# Mutating an antibody Fv against a PPC domain protein

The target is a PPC domain-containing protein from Candidatus Methanomethylicaceae.

Target sequence: MKSVRTENLIIIRLDEGEEVISSLKAVAKDERINSAVIVSFVGALKHSELIVRKGVEKEIAPHVEAVGNGNLTILNGEPFVHLHVALGNDGGTWVGHLLKGVVDIFCEVAMLPMPFEARRSYDSSLAEKGVTVPFRLELG

Starting heavy chain (HC) and light chain (LC), each numbered sequentially: VH: QITLKESGPTLVKPTQTLTLTCTFSGFSVFTPYSLYSWIRQPPGKALEWLALIDFADNKHNNPSLKSRLTVTKDTSKNQVVLTMTNMDPVDTATYYCARGNYWIPFAYWGQGTLVTVSS VL: DIQMTQSPSSLSTSVGDRVTITCRASQGINDQLAWYQQKPGKAPKLLIYEASTLASGVASRFSGSGSGTDFTFTISSLQPEDVATYFCQQHFLFRFTFGQGTKLEIK

The two are predicted to dock like this:
Amino acid sequence: MKSVRTENLIIIRLDEGEEVISSLKAVAKDERINSAVIVSFVGALKHSELIVRKGVEKEIAPHVEAVGNGNLTILNGEPFVHLHVALGNDGGTWVGHLLKGVVDIFCEVAMLPMPFEARRSYDSSLAEKGVTVPFRLELG
Amino acid sequence: QITLKESGPTLVKPTQTLTLTCTFSGFSVFTPYSLYSWIRQPPGKALEWLALIDFADNKHNNPSLKSRLTVTKDTSKNQVVLTMTNMDPVDTATYYCARGNYWIPFAYWGQGTLVTVSS
Amino acid sequence: DIQMTQSPSSLSTSVGDRVTITCRASQGINDQLAWYQQKPGKAPKLLIYEASTLASGVASRFSGSGSGTDFTFTISSLQPEDVATYFCQQHFLFRFTFGQGTKLEIK
């Protein structure tokens, strides 16, 4: 993995065998980024896991082409990568929240750091009221 | 695919503390929105949810057992641990760990371990 | 707590028959209901979630329906390998609760 910070962007190259989510978290820690927009994610994956709908987890073992975008925020003091992807090959197309992606060949990422901290917080009272996902993005 | 295995003592004396460990293997063990639960089933009876911990260390315990239960997570060992204090013969059950997420809480189950509480 | 009540408690029927099991919640749970199969000495296996959605790899003869408080689980044509205990579980509130189960046997 290699990253370069410009005035407005962080450009990241992910190499064969690296895992997308943990790599983006590592860049956020190294660059001291508490919030960013993931403007561009492009490349290929050789093993993928994603939520395709309402918690349905899908594992895709063969090679896929990948595109995506999302954001990086703080949840309980740690970087949280919210990256949605569209994955495809000659066997199908899958869209969802990327849980894990092992890079095939390479992936390239552009992140735009935000000048403020965006947090996600857990509210147990929402879970007790039947709110399925008791996490919210908080701005400010 | 993730797999789960419970480990711990199979015989416990009344008043002792039970400690059970669930070890996970496979890919994506502690991913966003994941939940890890302990459930028990007394012989011939219904399942009872005990406690959970999520990917971000948020915890919930069954209120009927709240003060007796502690659940913790060790991400470096891929483990979730249940501690249950003041065991009684009525706590004799098969104990399961389960993994899911906020939408589907019990998608994968361990094989279970029978814990007998007797003097 | 949300109490889950299943009916019947046991059922004995023939291979090829249609099987119907019901589950009632003590309060509205929208579609947040799951069905499990448990064979003797084995861990439960998820069959259906969100009342009607089949879990990955589950045979199409299994189905579920309902919302609110009243839910139905159906096996369209009973197979020998379907001998098990079936139970419902609400996943609406984190105080997850299970039905008492329905023991299914073949005559």

All structures and binding changes here are computational predictions, and none has been checked by measurement.

## 1. HC N101L/LC F94Y

HC N101, in CDR-H3, hydrogen-bonds to target E57 and the backbone of target G55. LC F94, in CDR-L3, rests against target A127.

Predicted affinity drops sharply, so the starting design remains the baseline. No reliable bound structure emerges. Leucine cannot make asparagine's side-chain hydrogen bonds, a plausible cause, although the two mutations are not separated here.

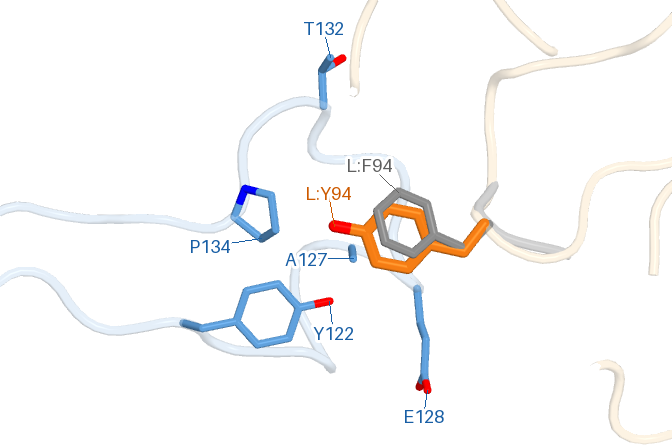
LC F94Y overlaid on the baseline pose, with the old side chain gray, the new one orange, and target residues including Y122, A127 and P134 blue. These views use one predicted model apiece and draw its polar contacts as dashes; only those that persist from model to model count as bonds in the text.

## 2. LC F92L

LC F92, in CDR-L3, lies against G130 in a target loop.

F92L leaves the modelled hold on the target about as it was, and the baseline stands. Leucine only grazes target A127 and G130. LC L93 loses target K129, while HC W103 gains target I51, so small losses and gains may cancel.

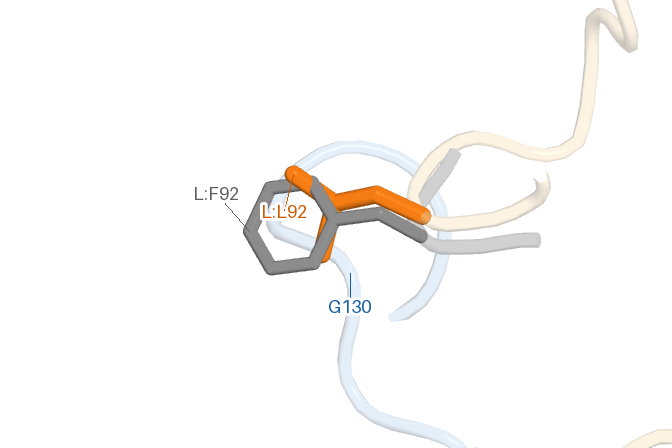
LC F92L beside target G130.

## 3. HC N58L/R99H

HC N58, in CDR-H2, touches target Y122. HC R99, in CDR-H3, forms a salt bridge with target E57.

On this prediction, the pair would make binding much weaker, and it is dropped. The mutant cannot be placed with confidence. Histidine is shorter than arginine and mostly uncharged, so a lost salt bridge is a reasonable suspect, though N58L may contribute.

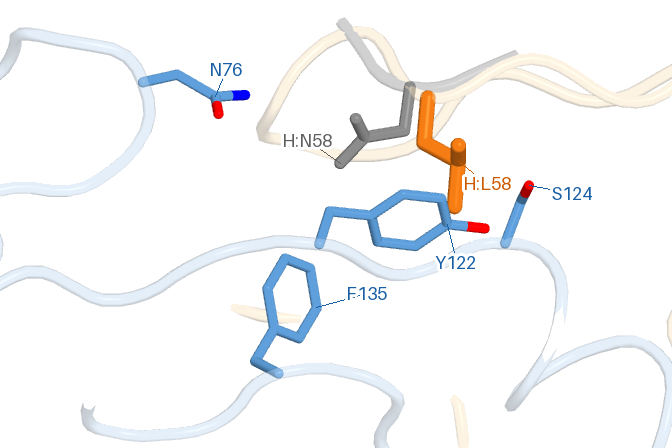
HC N58L overlaid on the baseline pose near target N76, Y122, S124 and F135.

## 4. HC P32F/LC E50N

HC P32, in CDR-H1, sits against target F80 and L99. LC E50, in CDR-L2, contacts target K54.

Computed binding strength seems far lower than the baseline's, and neither mutation is kept. There is no trustworthy pose to inspect. Phenylalanine might crowd its site, or asparagine might forfeit an attraction to the target lysine.

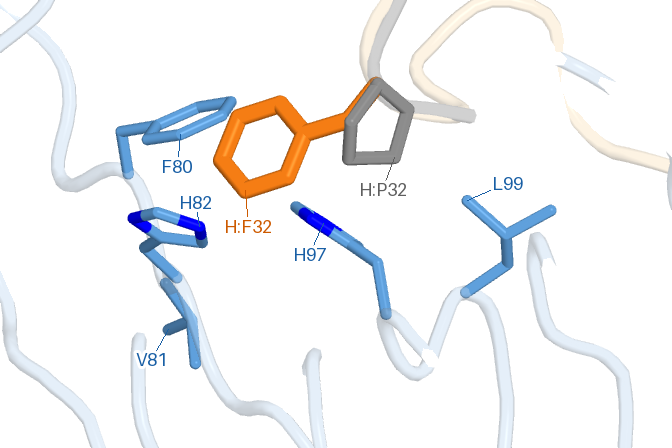
HC P32F overlaid on the baseline pose near target F80, H97 and L99.

## 5. HC N101V

HC N101, the hydrogen-bond partner of target G55 and E57, now changes alone.

Predicted binding after N101V is greatly reduced, so asparagine stays. The model finds no dependable pose. Valine, like leucine in mutant 1, has a nonpolar side chain, which suggests that this position needs its hydrogen bonds.

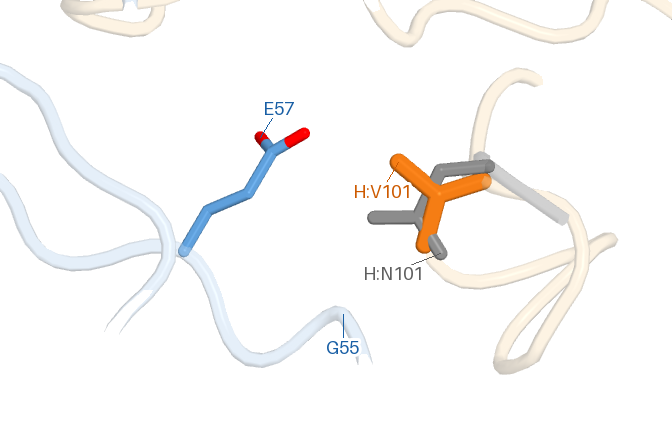
HC N101V overlaid on the baseline pose beside target G55 and E57.

## 6. LC E50Y

LC E50, next to target K54, trades its carboxylate for an aromatic ring.

Compared with the baseline, its computed binding is judged far worse, and the mutant is discarded. Its placement is uncertain. Both tyrosine and the asparagine of mutant 4 remove a negative charge beside lysine, so charge pairing probably matters, although bulk could also hurt.

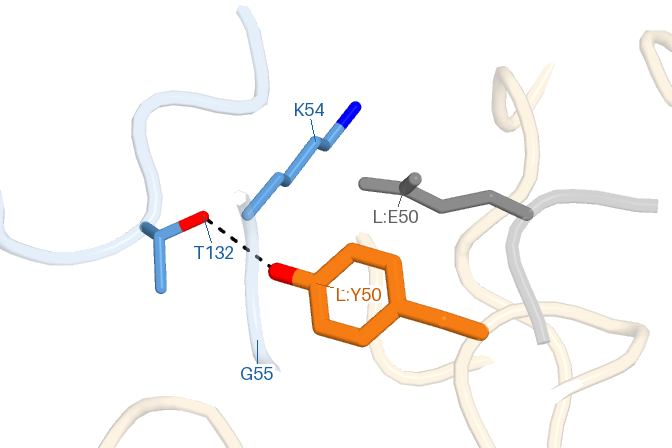
LC E50Y with target K54, G55 and T132.

## 7. HC P32D

Aspartate replaces the CDR-H1 proline that leans on target F80 and L99.

Predicted affinity rises sharply, and this mutant becomes the baseline. HC D32 keeps those contacts and adds a hydrogen bond to target H97. Nearby, HC F27 gains target S48 and V102 and a backbone hydrogen bond to target K100, while HC Y33 loses target F135 and HC Y102 loses target Y122. A small hydrogen-bond acceptor seems to suit the histidine, and removing proline may let the loop settle differently.

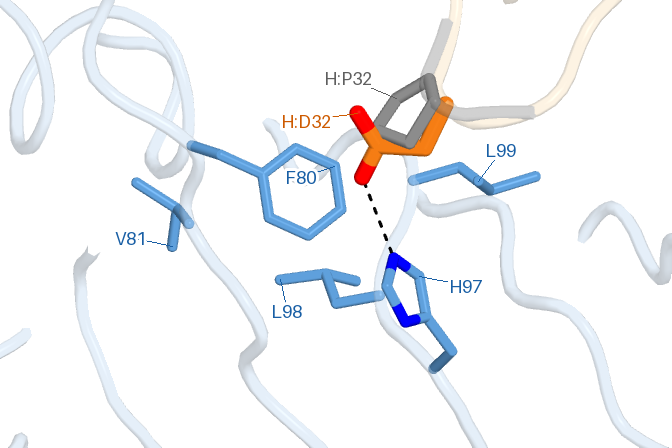
HC P32D with target F80, H97 and L99.

## 8. HC F55M/LC F92Y

HC F55, in CDR-H2, covers a hydrophobic patch formed by target L75, F80 and F135. LC F92 meets target G130.

The pair leaves the modelled hold much looser and is not carried forward. Methionine makes no lasting contact, and tyrosine only brushes target E128 and K129. Among other shifts, HC D32 exchanges its bond to target H97 for a salt bridge with target K25, and HC Y33 and W103 lose target V133. Uncovering the hydrophobic patch is a likely cost, but neither mutation is tested alone.

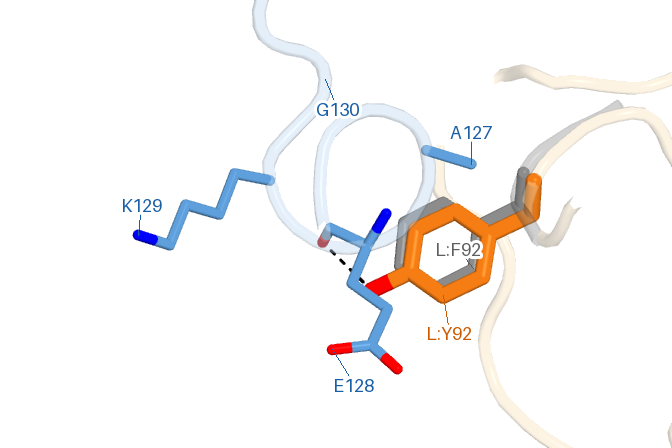
LC F92Y with target A127, E128, K129 and G130.

## 9. LC L93G

In the current baseline, LC L93 of CDR-L3 presses against E128 in a target helix.

On this prediction, L93G would make binding stronger, and it joins HC P32D in the baseline. Glycine scarcely reaches target A127, but neighbouring LC F94 gains target P134. Removing the side chain may give the loop room or flexibility to fit better.

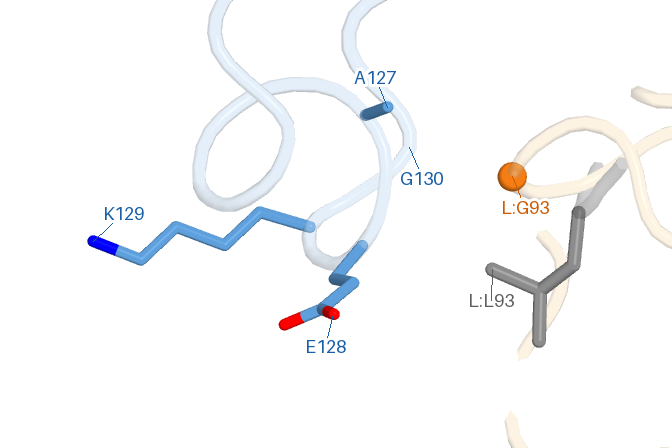
LC L93G with target A127, E128, K129 and G130.

## 10. HC F27W/A56Q

HC F27, in CDR-H1, spreads across target H47, S48, E49, E59, K100 and V102, and its backbone hydrogen-bonds to that K100. HC A56, in CDR-H2, touches target L75 and bonds through its backbone to target N76.

Computed binding strength seems lower than the baseline's, so both mutations are dropped. Tryptophan instead lies against target E49, E57 and E59, and glutamine against target L75 and F135. The backbone bonds disappear, suggesting that one or both larger side chains displace their loops.

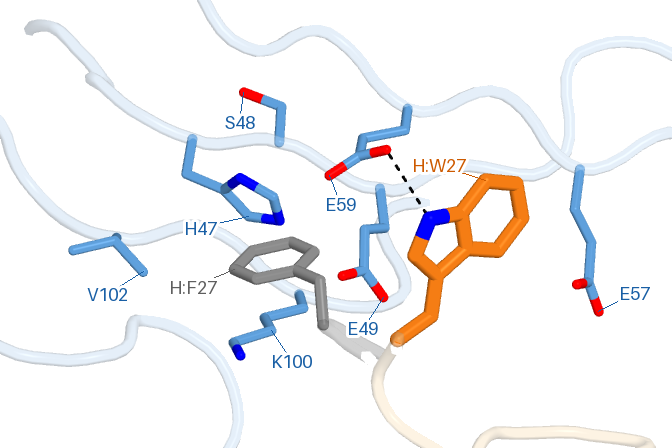
HC F27W with target H47, E49, E57, E59 and K100.

## 11. HC F27N

The same phenylalanine, lying across the target strands around H47 and K100, becomes a small polar residue.

Predicted binding after F27N is reduced, and the baseline stands. Asparagine only skims target E49 and E59. HC S28 loses its packing against target E49, and LC E50 loses a salt bridge with target R53. Together with mutant 10, this suggests that phenylalanine's size and shape suit the surface.

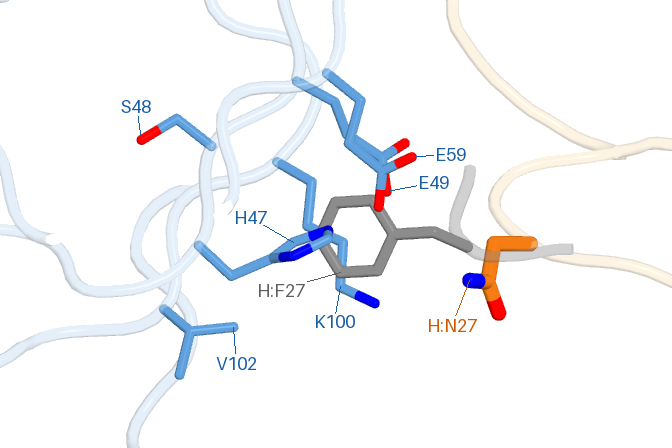
HC F27N with target H47, E49, E59, K100 and V102.

## 12. LC F92E

LC F92 now rests on target K129 and G130, and this mutation puts a negative charge there.

Against the baseline, the mutant's computed binding is judged worse, so phenylalanine stays. Glutamate makes only faint contact with those residues and forms no salt bridge, while LC F94 loses target Y122 and P134. Since leucine is tolerated in mutant 2, nonpolar contact seems more useful here than a complementary charge.

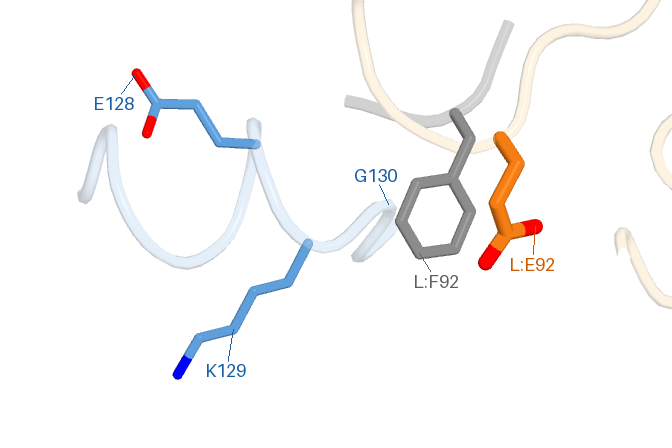
LC F92E with target E128, K129 and G130.

## 13. LC T53H

LC T53, in CDR-L2, lies just within reach of target R53.

Predicted affinity stays about level, and the mutation is not kept. Histidine lies against target R53 and hydrogen-bonds to it, and HC T31 gains a bond to the backbone of target L99, while LC F94 loses target Y122. The contacts do not explain why these gains bring no clear benefit.

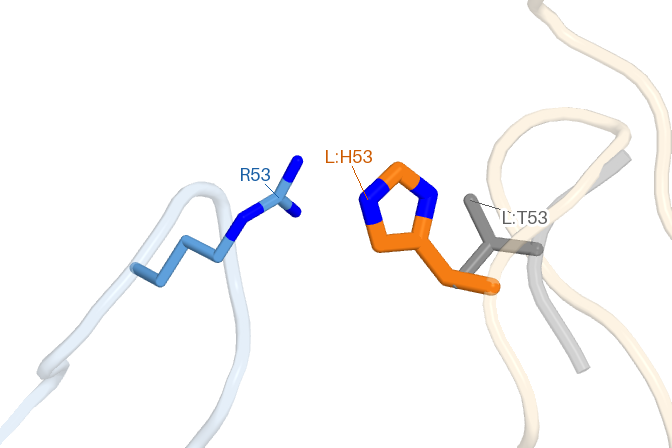
LC T53H beside target R53.

## 14. HC S28G/LC F94M

HC S28, in CDR-H1, touches and hydrogen-bonds to target E49. LC F94 contacts target Y122, A127 and P134.

The pair leaves the modelled hold tighter, and both mutations enter the baseline. Glycine only grazes target E49 and K100, and methionine retains just target Y122. HC W103 gains target I51 as HC Y33 loses it, LC Q32 gains a hydrogen bond to target T132, and HC F27 loses its backbone bond to target K100. The loops may resettle favorably, but these mixed changes give no clear explanation, and neither mutation can be credited alone.

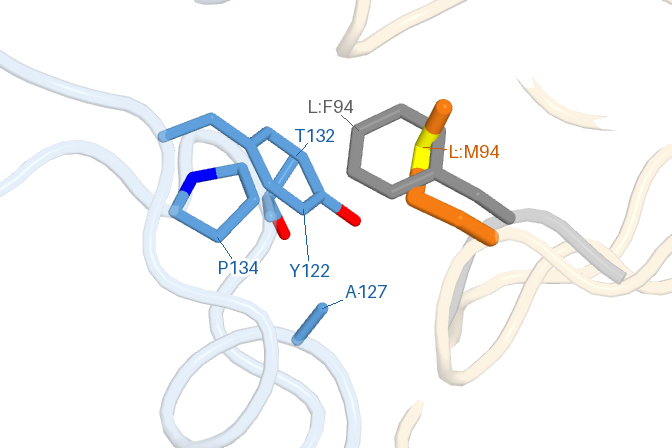
LC F94M with target Y122, A127, T132 and P134.

## 15. HC Y33R/N101G

HC Y33, in CDR-H1, nestles against target F80, H97 and V133. HC N101 still bonds to target G55 and E57.

On this prediction, the pair would make binding far weaker, and the baseline is unchanged. No convincing complex emerges. Glycine removes the polar side chain whose loss seems costly in mutant 5, and arginine may add a penalty by bringing charge to a largely nonpolar site.

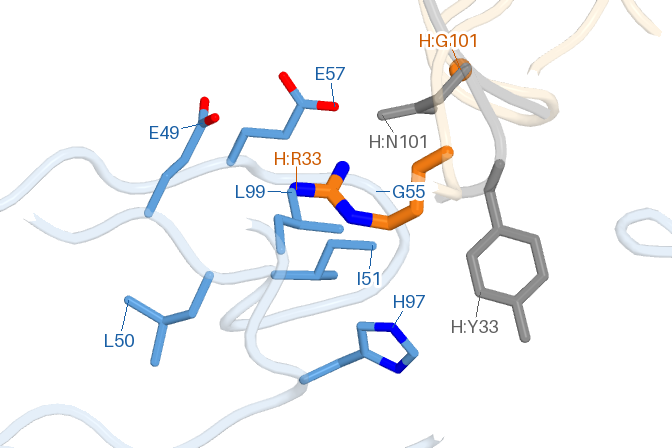
HC Y33R/N101G overlaid on the baseline pose near target I51, G55, E57 and H97.

## 16. LC F92W

LC F92, against target K129 and G130, receives a larger aromatic side chain.

Computed binding strength seems level with the baseline's, so phenylalanine is retained. Tryptophan keeps those contacts and adds a hydrogen bond to the backbone of target E128. That bond may merely replace one to water, and the position appears to accept several hydrophobic shapes.

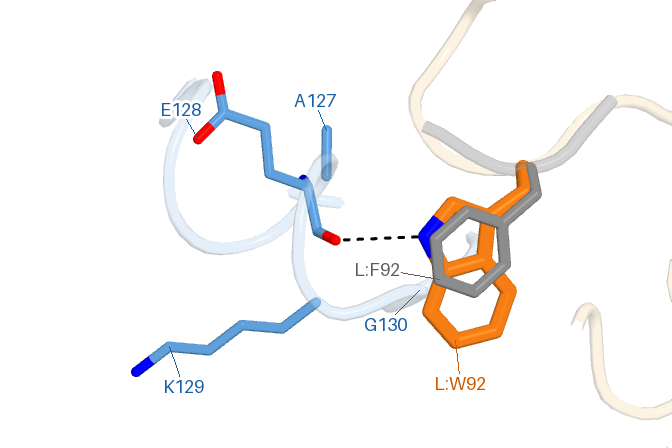
LC F92W with target A127, E128, K129 and G130.

## The final design and what the target favors

The best design of the series carries HC S28G/P32D and LC L93G/F94M. It is predicted to bind far better than the start, and its interface is modelled with confidence.

Final sequences: VH: QITLKESGPTLVKPTQTLTLTCTFSGFGVFTDYSLYSWIRQPPGKALEWLALIDFADNKHNNPSLKSRLTVTKDTSKNQVVLTMTNMDPVDTATYYCARGNYWIPFAYWGQGTLVTVSS VL: DIQMTQSPSSLSTSVGDRVTITCRASQGINDQLAWYQQKPGKAPKLLIYEASTLASGVASRFSGSGSGTDFTFTISSLQPEDVATYFCQQHFGMRFTFGQGTKLEIK

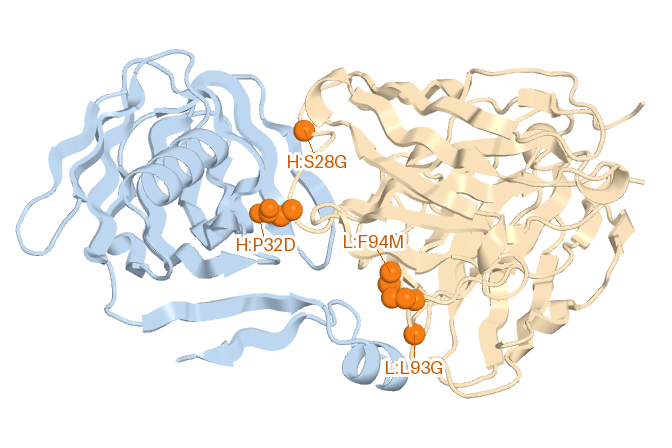
The whole final complex, with the target pale blue, the binder pale orange and side chains that differ from the start as orange spheres.

The predictions favor specific polar partners for the target's K54 to E57 stretch: asparagine at HC 101, glutamate at LC 50 and, less certainly, arginine at HC 99. Aspartate at HC 32, bonding to target H97, gives the largest predicted gain from a single mutation.

Aromatic residues supply much of the packing. The predictions favor phenylalanine at HC 27 and, on evidence from double mutants only, HC Y33 and F55 around target F80. HC Y102 and W103 cover the target loop around T132 and V133, though neither is varied here. In CDR-L3, the favored pattern is a hydrophobic residue at LC 92 and glycine at LC 93. Methionine at LC 94 and glycine at HC 28 are supported only as a pair.

The predictions argue against removing the polar side chain at HC 101, neutralizing LC 50, placing a small polar residue at HC 27 or putting a negative charge at LC 92. An extra hydrogen bond at LC 53 or LC 92 brings no clear predicted gain, so preserving the existing polar partners and aromatic packing comes first.